Mutational analysis of a minibinder against a RelE/StbE family toxin

The target is a RelE/StbE family addiction module toxin from Actinomycetes.

Target sequence: MSVRWSIEFSEEVRIWYAGLTPTGKASTDRVLERLALQGNMLRMPHSRPLGDGLHELRFSCENVNRRITYVFDPDRRVVTLTTFRKQRQNERTEVLRARRAQAAHEASRHAEEKNGRRS

Starting minibinder sequence: MRRIRREVVRIRRSRRSGGSSSYEVIVRLITRRSSSSSGGSSEVSPATYRFRLSDPSEVEPVARALGIDARRR

All structures and binding outcomes described here are computational predictions, and none has been measured.

In complex with the target, the binder mutant Thr31→Glu/Ala47→Val is predicted to be affinity-neutral relative to the starting design. On the binder's third strand, Val47 keeps the alanine's contact with target Glu33 and also reaches Ala36. On the second strand, however, the hydrogen bond from Thr31 to target Glu33 gives way to two neighboring negative charges. Added packing and repulsion may cancel, although the pair does not separate these effects. The starting design remains the current lead.

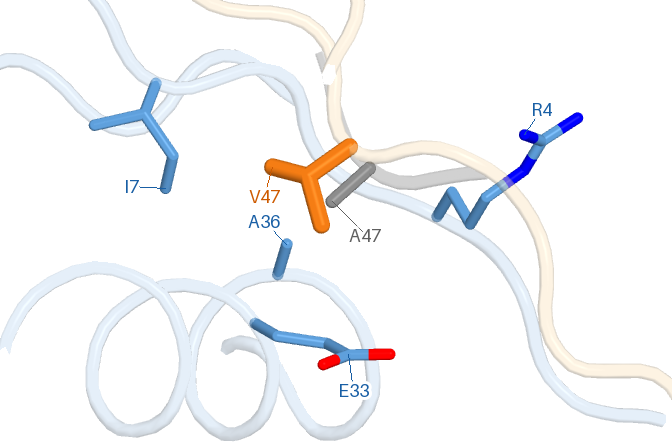
Ala47→Val is shown near target Arg4, Ile7, Glu33 and Ala36, with the old side chain in gray, the new one in orange and target residues in blue. Each close-up shows one of several predicted models, with close polar atoms joined by dashes; some don't hold up in repeat predictions, and the text doesn't count them.

Introducing Leu29→Phe and Phe51→Tyr gives a large decline in predicted binding. In the current lead, Leu29 on the second strand rests against target Asp29, and Phe51 on the third lies against target Phe9 and Arg14. The mutant cannot be placed reliably on the target, so its contacts are unknown. One or both larger side chains may fit poorly, and neither is kept.

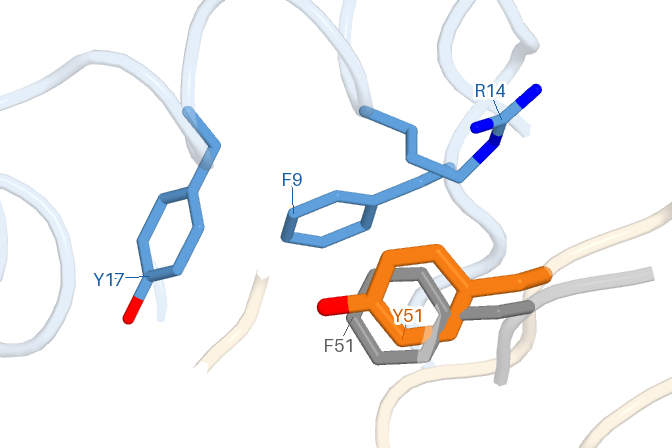
Phe51→Tyr is shown with target Phe9, Arg14 and Tyr17.

The modelled binding of the Arg16→Gln mutant parallels that of the current lead. Arg16, in a binder loop, forms a salt bridge with target Glu112, which the neutral glutamine only grazes. The bridge therefore seems to contribute little, as is common for ion pairs on flexible loops. Arg16 is retained.

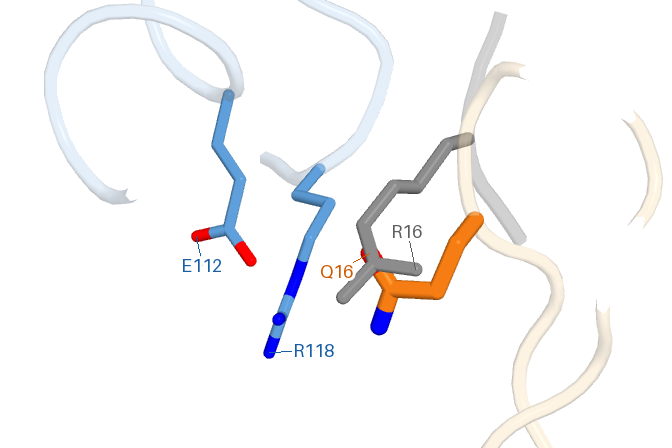
Arg16→Gln is shown with target Glu112 and Arg118.

In short, Thr31→Val with Ala47→Tyr is expected to bind less well. Both original residues touch target Glu33, Thr31 through a hydrogen bond that a valine side chain cannot make. Tyrosine may also be too bulky for the space between position 47 and the target helix. The mutant yields no dependable arrangement of the complex in which to check either idea, and it is discarded.

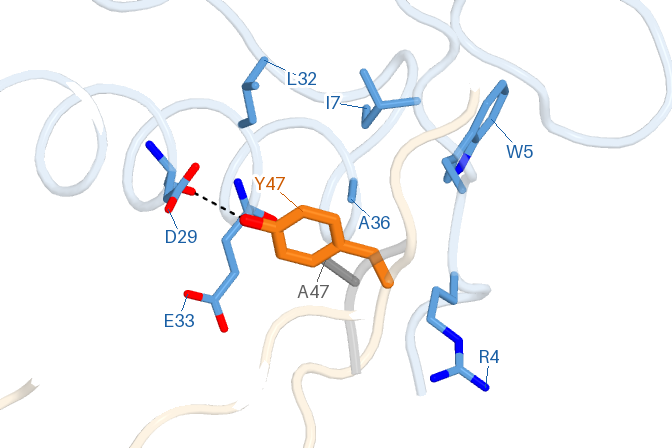
Ala47→Tyr is shown among target residues including Ile7, Leu32, Glu33 and Ala36.

For Pro46→Leu, the computed verdict is beneficial. The proline, on the binder's third strand, only brushes target Arg4, whereas Leu46 makes a backbone hydrogen bond to it and packs against target Glu33. Replacing proline restores an amide hydrogen and frees the backbone, which plausibly helps the strand settle against the target. Two packing contacts lapse, from binder Ala47 to target Glu33 and from binder Tyr49 to target Asp29. This mutant becomes the current lead.

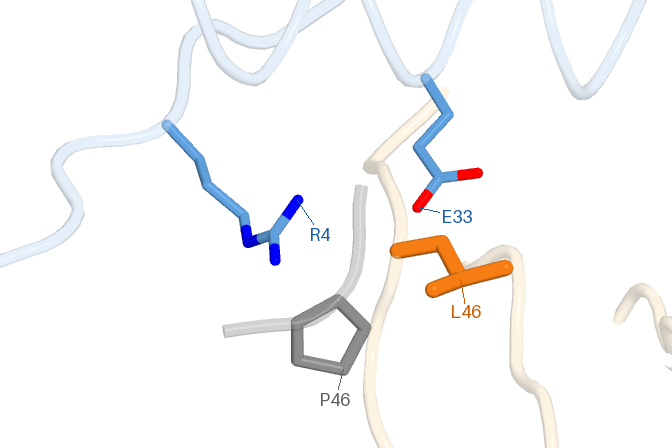
Pro46→Leu is shown with target Arg4 and Glu33.

Added to the Leu46 design, Ser45→Val and Ala47→Val are together predicted to enhance affinity. Position 45, also on the third strand, has only marginal contact with target Arg4 before and after. Ala47 scarcely reaches target Ala36, but Val47 sits against both Glu33 and Ala36. Elsewhere, binder Tyr49 regains its packing with target Asp29, and binder Arg52 gains packing with target Glu8 and a salt bridge to Glu112. Binder Arg6 no longer rests on target Lys25, and binder Arg50 loses a hydrogen bond to target Ser6.

Valine favors strand structure and may fill a small gap at position 47, a benefit that Glu31 could have masked earlier. Neither valine is tested alone, so the credit belongs to the pair. Both are carried forward in the current lead.

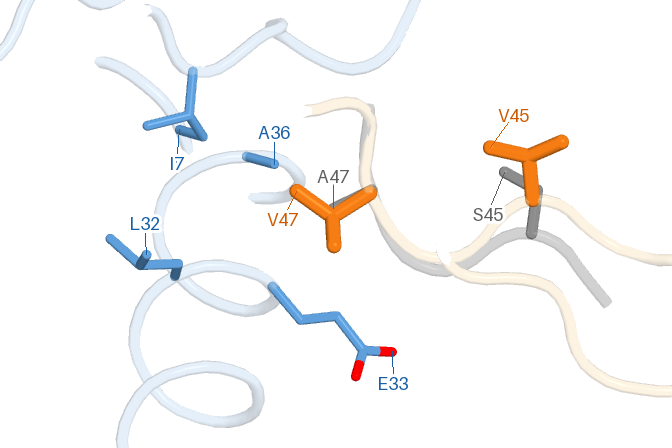
Ala47→Val and Ser45→Val are shown with target Ile7, Leu32, Glu33 and Ala36.

Introducing Ser34→Thr and Arg52→Lys produces no appreciable shift in predicted binding. Loop position 34 has no persistent target contact with either residue. On the third strand, Lys52 preserves the arginine's packing and salt bridge with target Glu8 and remains near the positive target Arg77, but lacks the bridge to Glu112. That second bridge appears dispensable here. Neither mutation is adopted.

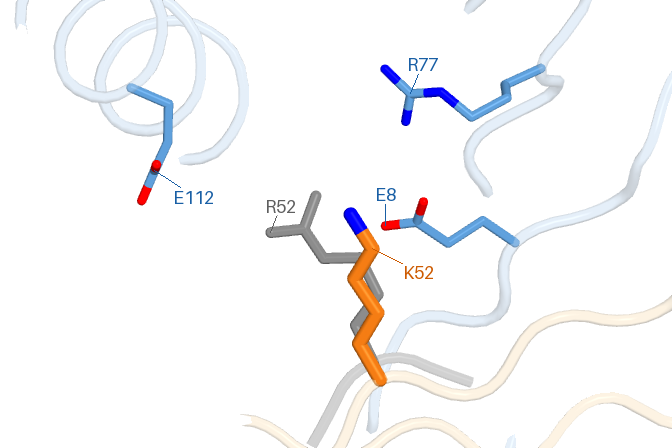
Arg52→Lys is shown with target Glu8, Arg77 and Glu112.

The Arg16→Thr mutant roughly matches the current lead in modelled binding. In this background Arg16 has no stable contact with the target, and threonine makes none either. As with glutamine, the result suggests that this loop side chain matters little. The lead is unchanged.

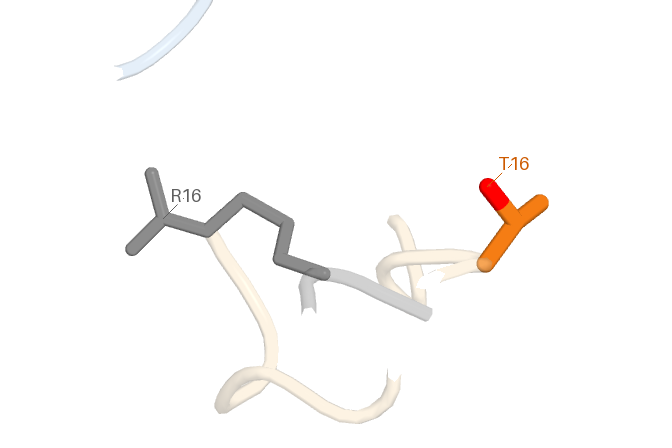
Arg16→Thr is shown with the old binder overlaid on the new pose and no target residue close enough to draw.

For Tyr49→Trp, the expectation is weaker binding. Tyr49, on the third strand, packs against target Ile7, Phe9, Asp29 and Leu32 and hydrogen bonds to Asp29. Tryptophan keeps target Ile7 and Phe9 and reaches Tyr17, but gives up Asp29 and Leu32. Packing is also lost between binder Phe51 and target Phe9 and between binder Arg52 and target Glu8, although binder Arg50 recovers its hydrogen bond to target Ser6. The larger indole apparently cannot reproduce tyrosine's pairing of a hydrophobic ring with a well-placed hydroxyl. Tyr49 stays.

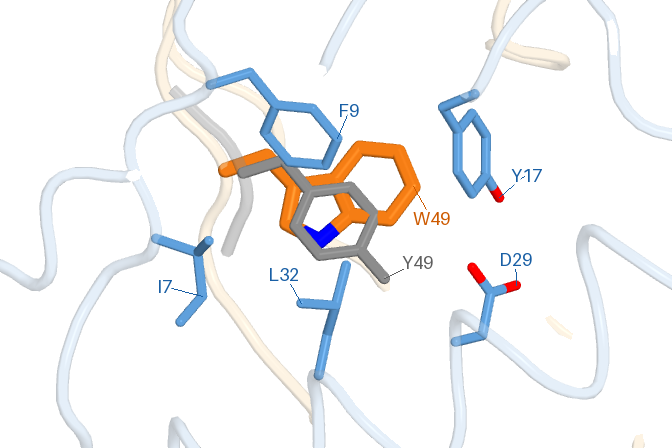
Tyr49→Trp is shown with target Ile7, Phe9, Tyr17, Asp29 and Leu32.

With Leu29→Tyr, the computed effect is strongly detrimental. Like leucine, the tyrosine lies against target Asp29, and it adds a hydrogen bond to target Tyr17. However, binder Arg6 loses its own hydrogen bond to Tyr17, and binder Arg52 loses its packing with target Glu8 and its bridge to Glu112. Binder Glu24 also comes near the similarly charged Glu8. An aromatic ring here may unsettle the surrounding interface, which would also fit the earlier Phe29 double mutant. A new hydrogen bond need not be a net gain, and Leu29 is kept.

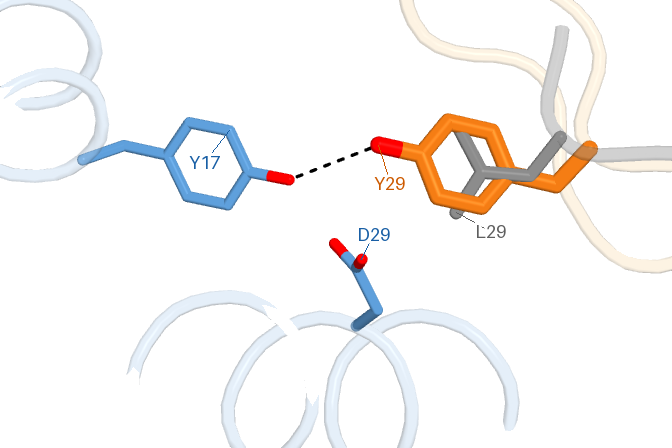
Leu29→Tyr is shown with target Tyr17 and Asp29.

Ser14→Arg is predicted to be an affinity-neutral mutation. Neither side chain at this binder loop position engages the target consistently, so the added positive charge seems to find no partner. The mutation is not carried forward.

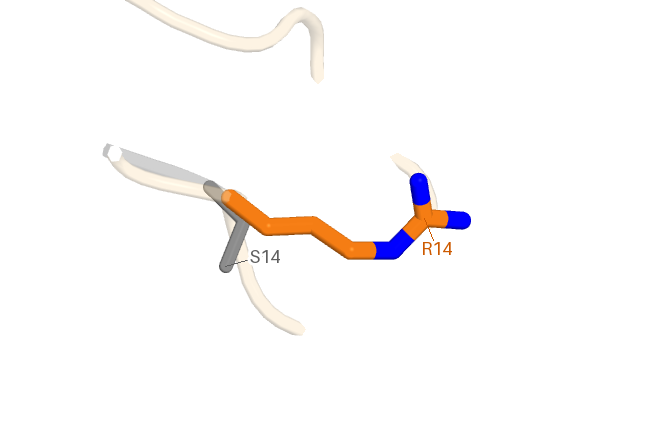
Ser14→Arg is shown with no target residue near enough to draw.

Introducing Arg2→Lys and Tyr49→Thr brings a steep drop in predicted binding. In the current lead, loop residue Arg2 forms a salt bridge with target Glu33, while Tyr49 spans the target's strand and helix. The mutant's position on the target is too uncertain for contacts to be assigned. Lysine conserves the charge, whereas threonine lacks both the ring and the reach of tyrosine, so position 49 is the likelier cause, though this is not isolated. Both mutations are dropped.

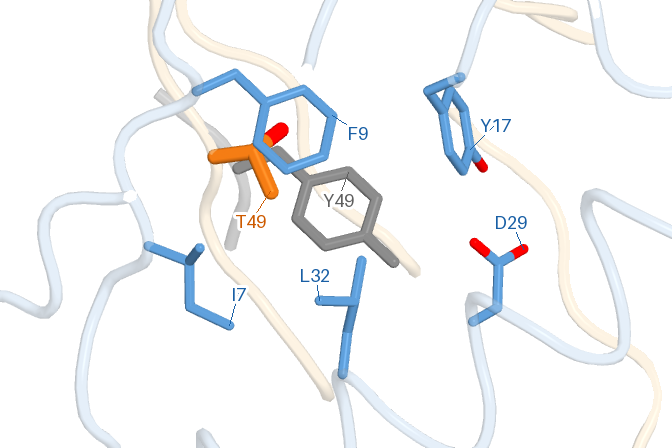
Tyr49→Thr is shown with target Ile7, Phe9, Tyr17, Asp29 and Leu32.

Modelled binding of the Ser17→Arg/Glu58→Gln mutant is on a par with the current lead. Binder Ser17, in a loop, has no lasting target contact, and arginine there merely skims target Arg118. In the binder's helix, Gln58 removes a negative charge near target Glu11 and makes only glancing contact with Glu11 and Arg14. The repulsion may be too weak for its removal to matter. The lead stays as it is.

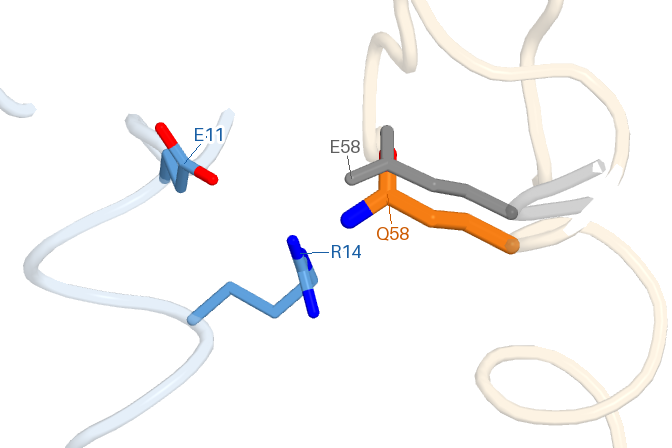
Glu58→Gln is shown with target Glu11 and Arg14.

In brief, Tyr49→Met with Phe51→Tyr is expected to bind worse. Met49 touches target Phe9 and Tyr17 but lacks the tyrosine's contacts with Ile7, Leu32 and Asp29, including the hydrogen bond. Tyr51 meets target Phe9 and Arg14 just as phenylalanine does. Nearby, binder Val45 gains a backbone hydrogen bond to target Arg4, and binder Val47 shifts from target Ala36 to Leu32. The losses at position 49 resemble those with tryptophan and could explain the result, but a cost from Tyr51 cannot be excluded. The mutant is set aside.

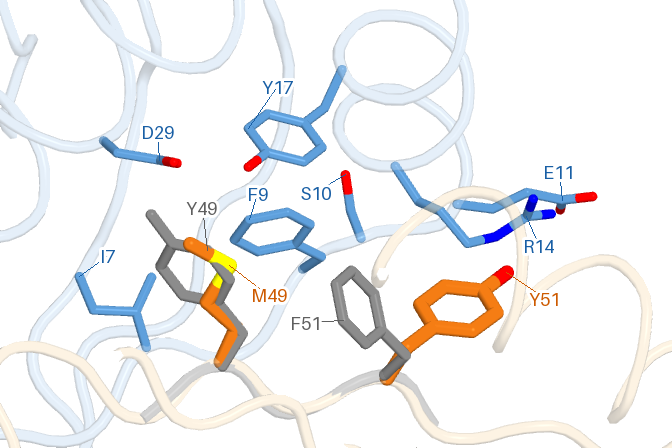
Tyr49→Met and Phe51→Tyr are shown among target residues including Ile7, Phe9, Arg14, Tyr17 and Asp29.

For Ser17→Pro, the computed effect is inconsequential. The serine has no regular partner on the target, and proline only lightly touches target Asn115. This binder loop appears to tolerate a constrained backbone without profiting from it, and Ser17 is retained.

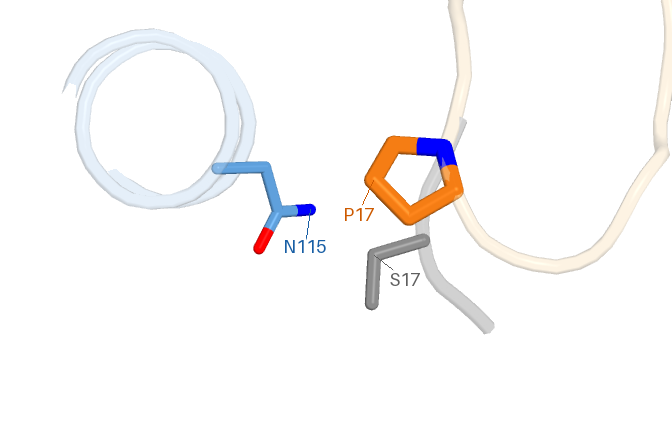
Ser17→Pro is shown with target Asn115.

Thr48→Ile is predicted to be an affinity-reducing mutation. On the third strand, both residues lie against target Ser6 and share a backbone hydrogen bond with target Ile7, so the local contacts do not explain the loss. The smaller, polar threonine may better suit a serine neighbor, and binder Glu24 moving near target Glu8 may add repulsion. Thr48 is kept.

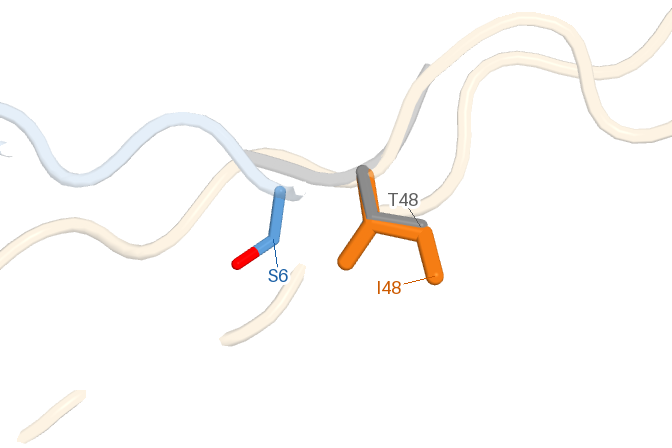
Thr48→Ile is shown with target Ser6.

The best design overall carries Ser45→Val, Pro46→Leu and Ala47→Val. Its predicted binding is far better than that of the starting design, and its interface is modelled with confidence.

Final minibinder sequence: MRRIRREVVRIRRSRRSGGSSSYEVIVRLITRRSSSSSGGSSEVVLVTYRFRLSDPSEVEPVARALGIDARRR

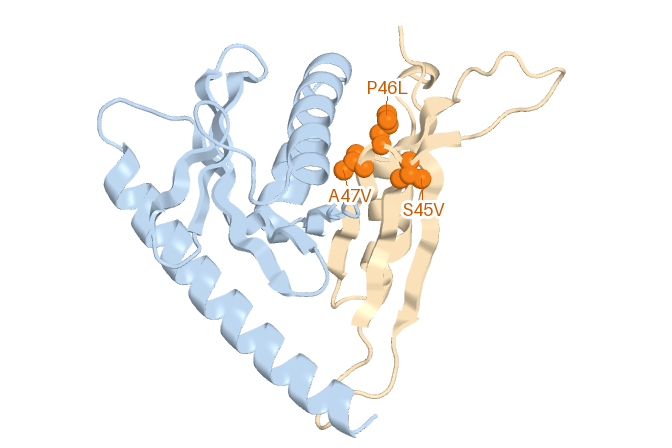
The whole final complex is shown with the target in pale blue, the binder in pale orange and the side chains that differ from the start as orange spheres.

The predictions favor a binder whose third strand pairs with the target's strand, through backbone hydrogen bonds from binder Thr48 and Arg50 to target Ile7 and Phe9. Just before this pairing they prefer leucine to proline at position 46, and valines at 45 and 47 taken together, with Leu46 and Val47 covering target Glu33 and Val47 reaching Ala36. Position 48 does better with threonine than isoleucine. Position 49 favors tyrosine, which covers target Ile7, Phe9 and Leu32 while hydrogen bonding to Asp29; every mutant lacking it fares worse.

Around this core, the favored design keeps Leu29 against target Asp29, Phe51 against target Phe9 and Arg14, and a positive residue at position 52 facing target Glu8. Binder Arg2 and Arg6 pair with target Glu33 and Asp29, respectively, and binder Val62 and Leu66 cover the target helix around Arg14, although none of these four is tested individually. The predictions argue against aromatic residues at position 29 and, less certainly, a bulky ring at 47. They show little to gain from the substitutions tried at loop positions 14, 16, 17 and 34, or from neutralizing binder Glu58.